Target, the high-affinity zinc uptake system protein ZnuA: MFNPRAAALCALLFATPAMADVPRVVTDIAPVHGLVSKVMQGLGTPHLIVRPGASPHDHDLRPSDAGALQSADAVFWIGTALTPQLESRIETLAGSAVSVQLLNLPGTETLAFRLGATFGPDDHGHDADTPAPGTAPDHDHDHDHDQSGTDPHAFLSPDNARLWLGEIASTLSGLDPENAAIYVANAAAGQAEIDTVVAEIEPTLAALSDVRYVVFHDAYQYFERRFGLAPIGAINLSDASDPSPTRLDAMRAATKGQNVVCAFSEPQFNPGLIAAVFGGTDTKTAVLDPLGTAIPIGPGFYPALLRDLAQGMADCL

Starting design, a 64-residue minibinder: SEERRIVEEIIAILARIVRALQRRAKEIEDSGDGNSPEARRLRQMADDILIIIAELQRIYDKLQ

Backbone model:
């Protein structure tokens, strides 16, 4: 005597579709959106707050962004060190969502901001548990500038990205246990893609380890550390403002006679500032983009970002 | 600041209204007519309120 209701219940359990119950996810920047998109591939698409070409530090909130936040189940973002305005927007609009600051996750490697016109051998930044260099006792004016914090560009570490793929999958699996196997498989595929790209670019970048270069903005510390690169210094230590004439003069003096091969600018900064330092020299100029503004957003973004940075450095160095 | 607290309370109220409008529109759509004029009007009202929320959030971000 068969129980047709028991057979129907078993069929429903095995036939449950991955439909409109997929978590609604918000992300801050394109690299984070890329990692989350990879984990969610085939199930859904996260929302991106900071559009390509917009500043993470200061960007307009659109009605679609407010709508995404107020309906969000999860928010993945670097954290307040990169997008300070997003903290208040999550508090006001996404108070019931799981908020994950990737920079704060256990196992994330973090580095302190680098200081000075040029970087010494030990200026690669420090782990989060290392005292900041600017806390020496004979600095009575260390409260004038709050740049001794964590460098927020941690997404340029492939090792951090690998870790974060796993943590994104774990978080989404907790919110959506029905699709947990898919999230875990997608995260593993993303990790394998990162490993492939790292193996591809590592020999090229290793050949550049002794080449002398300057960056406009000190955004690449995590990438440089991973691949054994070191710039002489950064023209601008601030994300938000152009360097002073005094800063430009200090950089010019510090790089004089150093045989600087390349000075890297960024898409949103004035190329004339590079020329002010290196005009009349043999130093080449090129563009790097830590946010990959020309790369299509989505699940292929992060491997393409690593390739783009490696290509940009190899072409000029 | 007192101004930040007031703006935050207004945003919270408006966000609750948006969720109620969207929930009601979904109920109408799920009951059989995905093209209901009433559901579309409710979604448009929610969208209009989201414009106001975005402006209030900009004000909130600048207050200190």
């Amino acid at each position: 005597m068969f129980n047709p209701r028991a057979a129907a219940l078993c069929a429903l359990l095995f036939a449950t579709p991955a439909m409109a119950d997929v978590p609604r996810v918000v992300t801050d920047i394109a690299p984070v959106h890329g990692l989350v998109s990879k984990v969610m591939q085939g199930l859904g698409t996260p929302h991106l707050i900071v559009r390509p070409g917009a500043s993470p530090h200061d960007h307009d909130l659109r009605p679609s962004d407010a709508g995404a936040l107020q309906s969000a189940d999860a928010v993945f973002w670097i954290g307040t060190a990169l997008t300070p305005q997003l903290e208040s927007r999550i508090e006001t609009l996404a108070g019931s969502a799981v908020s994950v600051q990737l920079l704060n996750l256990p196992g994330t490697e973090t580095l302190a901001f680098r200081l000075g016109a040029t970087f010494g051998p030990d200026d690669h930044g420090h782990d989060a548990d290392t005292p900041a260099p600017g806390t020496a006792p004979d600095h009575d004016h260390d409260h004038d500038h709050d740049q001794s914090g964590t460098d927020p560009h941690a997404f340029l570490s492939p090792d951090n990205a690998r870790l974060w793929l796993g943590e994104i999958a774990s978080t989404l699996s907790g919110l959506d246990p029905e699709n947990a196997a898919i999230y875990v498989a997608n995260a593993a595929a993303g990790q394998a893609e990162i490993d492939t790209v790292v193996a591809e670019i590592e020999p090229t970048l290793a050949a550049l380890s002794d080449v002398r270069y300057v960056v406009f903005h000190d955004a690449y510390q995590y990438f440089e550390r991973r691949f054994g690169l070191a710039p002489i210094g950064a023209i601008n230590l601030s994300d938000a403002s152009d360097p002073s004439p005094t800063r430009l003069d200090a950089m010019r003096a510090a790089t004089k006679g150093q045989n600087v091969v390349c000075a890297f600018s960024e898409p949103q900064f004035n190329p004339g500032l590079i020329a002010a330092v290196f005009g009349g020299t043999d130093t080449k100029t090129a563009v790097l983009d830590p946010l990959g503004t020309a790369i299509p957003i989505g699940p292929g973004f992060y491997p393409a970002l690593l390739r783009d940075l490696a290509q940009g450095m190899a072409d000029c160095l | 600041s007192e101004e930040r607290r007031i703006v935050e309370e207004i945003i919270a109220i408006l966000a609750r209204i948006v969720r109620a409008l969207q929930r009601r529109a979904k109920e109408i759509e799920d009951s059989g007519d995905g093209n209901s004029p009433e559901a579309r009007r409710l979604r448009q009202m929610a969208d209009d309120i989201l414009i106001i929320i975005a402006e209030l959030q900009r004000i909130y971000d600048k207050l200190q």

The site on ZnuA comprises a loop at D60–R62 and two helical stretches, P63–Q70 and Q85–L93. On the binder's second helix, L50 rests against target P63, A66 and G67, I51 against P63, and Y60 against T92. Binder Q57 lies against target L61 and R89 and hydrogen-bonds to T92. Binder R58 hydrogen-bonds to the backbone of target L61, while binder D61 forms a hydrogen bond with target S88 and a salt bridge with R89. From the first helix, Q22 hydrogen-bonds to target Q70. All structures and outcomes here are computed, not measured.

## Mutant 1

When E8Q, A15L, V18E and I53M are modeled together, the complex is about as stable as before, and the starting design remains the current lead. The binder adopts a different pose. On its first helix, L15 meets target P63 where alanine grazed Q70, position 18 trades a faint contact with Q70 for one with R89, and position 8 still lacks a steady partner. On the second helix, M53 brushes target P63 instead of A66 and L93.

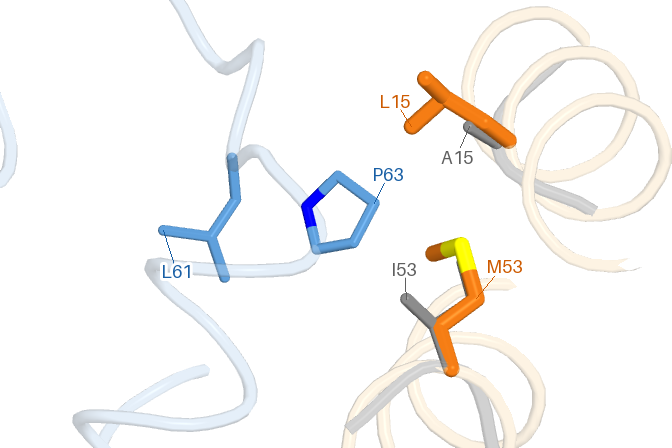
A15L and I53M near target L61 and P63, with the old binder overlaid on the new pose, old side chains in gray, new ones in orange and target residues in blue. Here and below, any dashes link polar atoms that lie close in one sampled model; only those that persist from model to model count as bonds in the text.

## Mutant 2

The I51T change is predicted to help binding, and this mutant becomes the current lead. Both side chains sit against target P63, so the contacts alone do not explain the gain. Threonine keeps isoleucine's branch next to the backbone but is smaller and more polar, which may suit the space beside the proline ring.

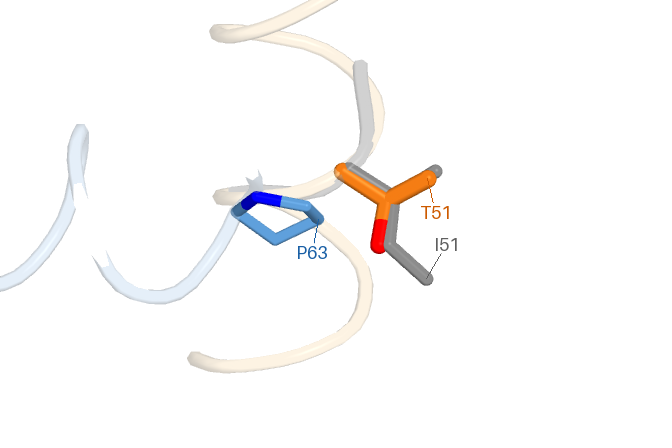
I51T beside target P63.

## Mutant 3

With E38L, L50F, T51K and A54Q, affinity is expected to fall sharply. No reliable pose emerges. In the current lead, E38 has no steady partner, L50 lies against target A66 and G67, and T51 and A54 meet P63. Three larger side chains may crowd this close-fitting patch, though no single change can be blamed.

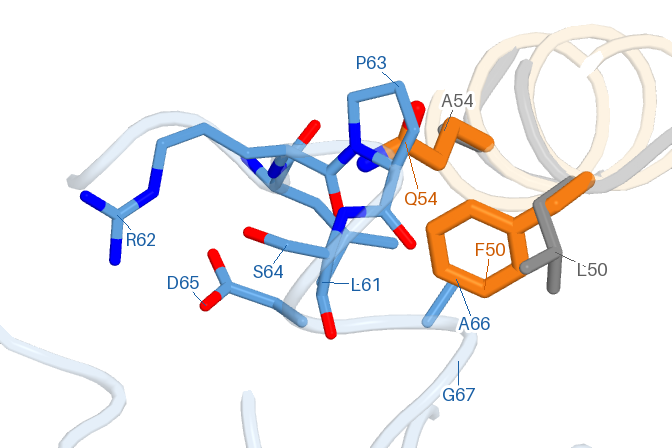
L50F and A54Q overlaid on the earlier pose, with target L61 through G67.

## Mutant 4

For the binder carrying I11Y, V18T, T51M and Y60T, predicted association is strongly disfavored relative to the current lead, and its placement is uncertain. Beforehand, binder I11 grazes target T92 and L93, V18 grazes Q70, T51 meets P63, and Y60 covers S88 and T92. Added bulk at 11 and 51, or loss of the aromatic ring at 60, could each contribute.

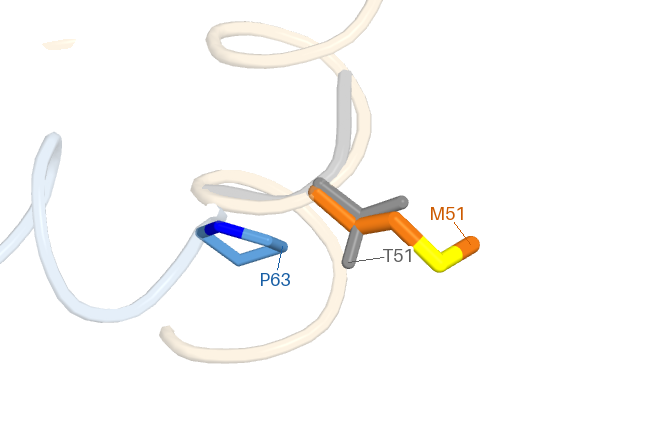
T51M overlaid on the earlier pose, beside target P63.

## Mutant 5

The T51L mutant is predicted to engage the target less strongly than the current lead does. Threonine's contact with target P63 gives way to an uncertain pose. Leucine is larger and branches farther from the backbone, so the result fits a preference for a compact residue here.

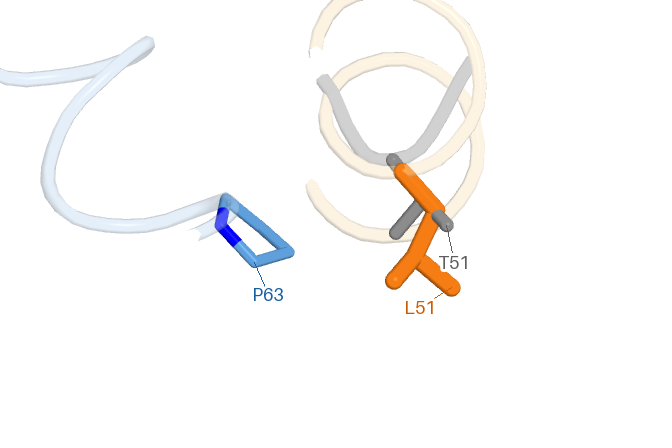
T51L next to target P63.

## Mutant 6

L50I amounts to a large loss for predicted binding, leaving no dependable pose. Binder L50 lies over target A66 and G67, small residues that let a partner approach the helix closely. Isoleucine has the same size and similar hydrophobicity, which suggests that leucine's shape matters.

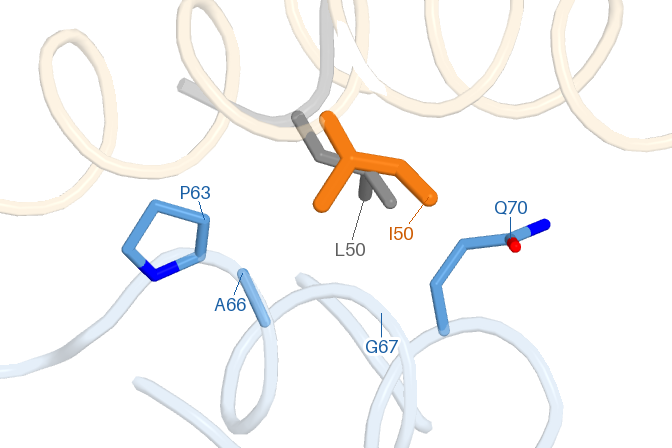
L50I with target P63, A66, G67 and Q70.

## Mutant 7

When R19Y is modeled, the complex is greatly destabilized and its arrangement becomes unclear. R19, on the binder's first helix, only skims target Q70, so its contacts do not account for so large an effect. Losing the charge or introducing a rigid ring may be responsible.

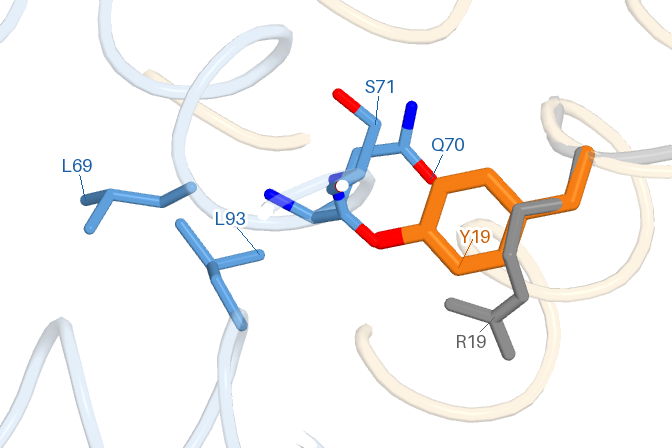
R19Y overlaid on the earlier pose, with target L69, Q70, S71 and L93.

## Mutant 8

The combined E8D, R19K, Q22R and R58I changes are predicted to hurt binding badly. The mutant cannot be placed reliably. In the current lead, E8 and R19 lightly touch target T92 and Q70, respectively, while Q22 hydrogen-bonds to Q70 and R58 to the L61 backbone. An isoleucine side chain cannot make that last bond, but its share of the loss is unresolved.

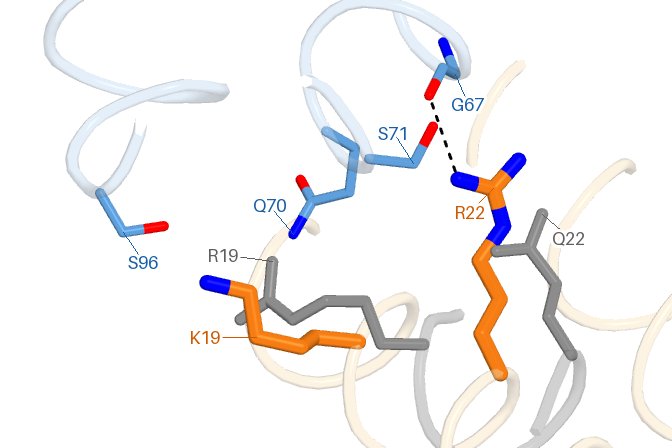
Q22R and R19K with target G67, Q70, S71 and S96.

## Mutant 9

With I11L, A15G, L50R and A54M, affinity is expected to drop steeply, and no clear pose remains. Binder I11 and A15 have only marginal contacts, although glycine may weaken their helix. L50R puts a long, charged side chain where leucine meets target A66 and G67, and A54M adds bulk at P63. Any of these could contribute.

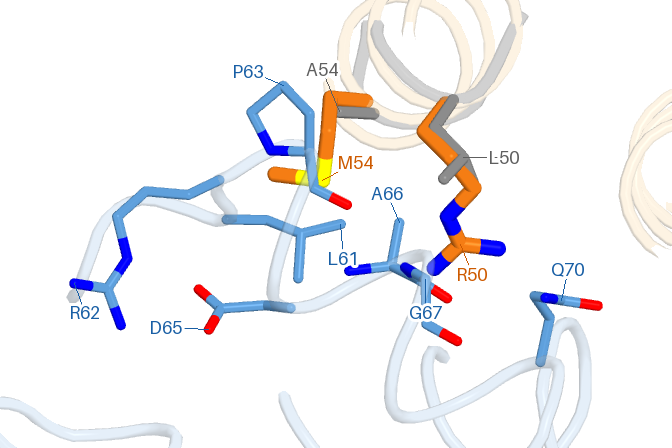
L50R and A54M overlaid on the earlier pose, near target residues including P63, A66 and G67.

## Mutant 10

For the binder carrying D61Y, computed association is heavily disfavored relative to the current lead, with no trustworthy pose. The aspartate, near the end of the second helix, hydrogen-bonds to target S88 and pairs with R89. Neutral, bulky tyrosine cannot keep that salt bridge, a likely reason for the loss.

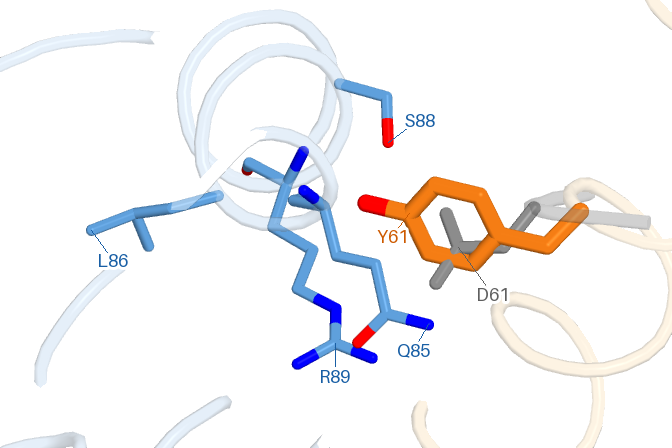
D61Y overlaid on the earlier pose, with target Q85, L86, S88 and R89.

## Mutant 11

The E8V mutant is predicted to engage the target far less strongly than the current lead does, and its pose is unresolved. The slight contact between binder E8 and target T92 does not explain this. Valine's lower tendency to form helices may play a part.

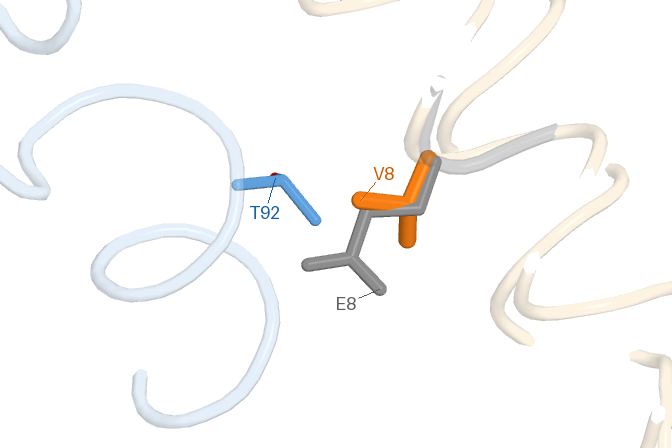
E8V overlaid on the earlier pose, near target T92.

## Mutant 12

L50N is a major loss for modeled binding and yields no convincing pose. Asparagine is polar and probably a poor substitute for leucine's nonpolar contact with target A66 and G67. Together with L50I, this suggests that the position needs both the hydrophobicity and the shape of leucine.

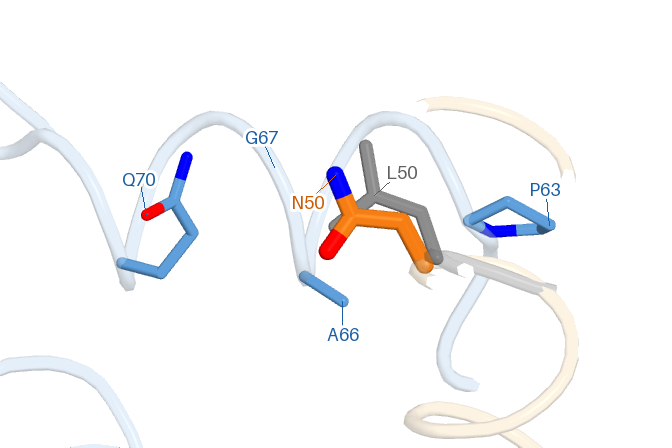
L50N overlaid on the earlier pose, with target P63, A66, G67 and Q70.

## Mutant 13

When Q57F is modeled, the complex is greatly stabilized, and the change joins I51T in the current lead. Phenylalanine gives up glutamine's hydrogen bond to target T92, keeps the contacts with L61 and R89, and also presses against T92 and L93. The ring plausibly fills a largely nonpolar hollow between the target's loop and helix.

Elsewhere, binder I11 settles against target T92, and binder R58 gains packing and a salt bridge with target D60. Binder Y60 loses its packing against T92, and binder D61 its hydrogen bond to S88.

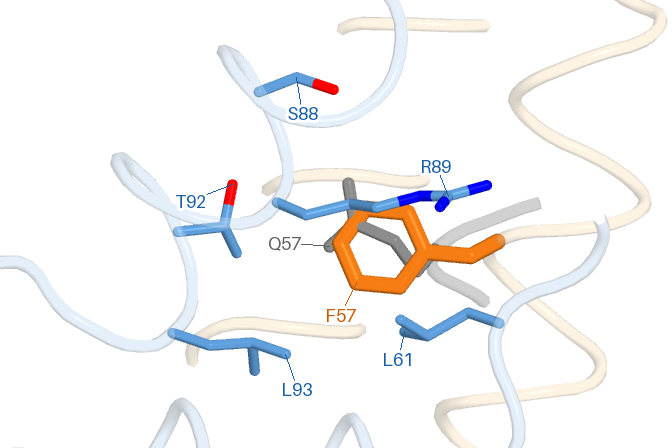
Q57F among target L61, S88, R89, T92 and L93.

## Mutant 14

The E8K, A12R, R16K and Q22E changes together are predicted to help binding, and all four enter the current lead. Binder positions 8 and 12, which previously only brushed the target around T92, now both form salt bridges with target E91. K16, like R16, has no steady partner, and E22 retains the hydrogen bond to target Q70. The new charge pairs are a plausible source of the gain, but neither is tested alone.

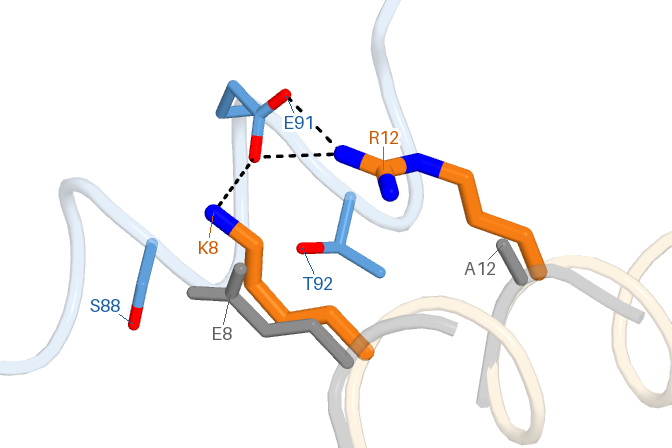
E8K and A12R with target S88, E91 and T92.

## Mutant 15

With A54E, affinity is expected to decrease greatly, so the current lead stands. Alanine sits against target P63, whereas glutamate reaches the L61 backbone and forms a salt bridge with R89, but also presses against the like-charged target D60. The pose shifts: binder K8 and R12 gain contacts with target T92, and V18 with P63, while L50 leaves A66 and G67 and E22 loses its bond to Q70. Repulsion and displacement appear to outweigh the new contacts.

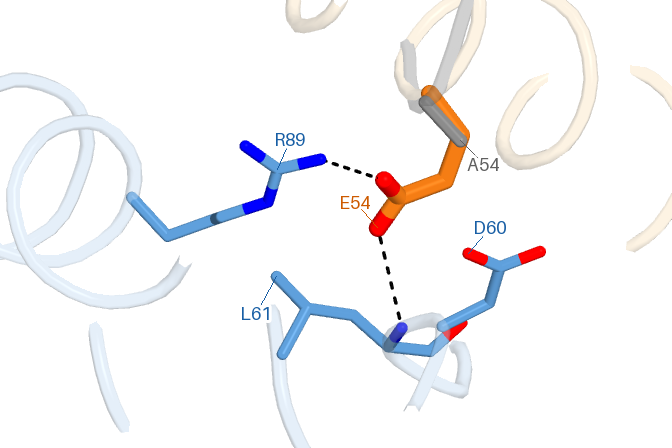
A54E with target D60, L61 and R89, the old binder overlaid on the new pose.

## Final design

The best design overall carries E8K, A12R, R16K, Q22E, I51T and Q57F: SEERRIVKEIIRILAKIVRALERRAKEIEDSGDGNSPEARRLRQMADDILTIIAELFRIYDKLQ

It is predicted to bind far better than the starting design, through a confidently modeled interface.

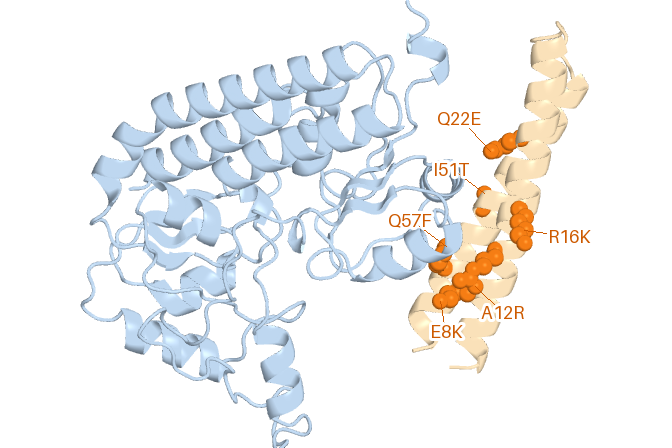
The whole final complex, with the target in pale blue, the binder in pale orange and side chains that differ from the start as orange spheres.

The predictions favor a second helix with an aromatic ring at 57 against target L61, R89, T92 and L93, leucine at 50 over P63, A66 and G67, and compact residues, T51 and A54, beside P63. They also favor an acidic residue at binder 61, which meets target R89 and Q85, while binder I53 and Y60 add packing against L93 and S88. On the first helix, the favored design places positive charges at 8 and 12 opposite target E91, I11 against T92, and V18 and a hydrogen-bonding residue at 22 beside Q70.

The predictions argue against isoleucine or a polar residue at binder 50, larger side chains at 51, a negative charge at 54 near target D60, and replacing the acid at 61 with tyrosine. They also disfavor valine at 8 and tyrosine at 19, so a position with little target contact is not necessarily free to change.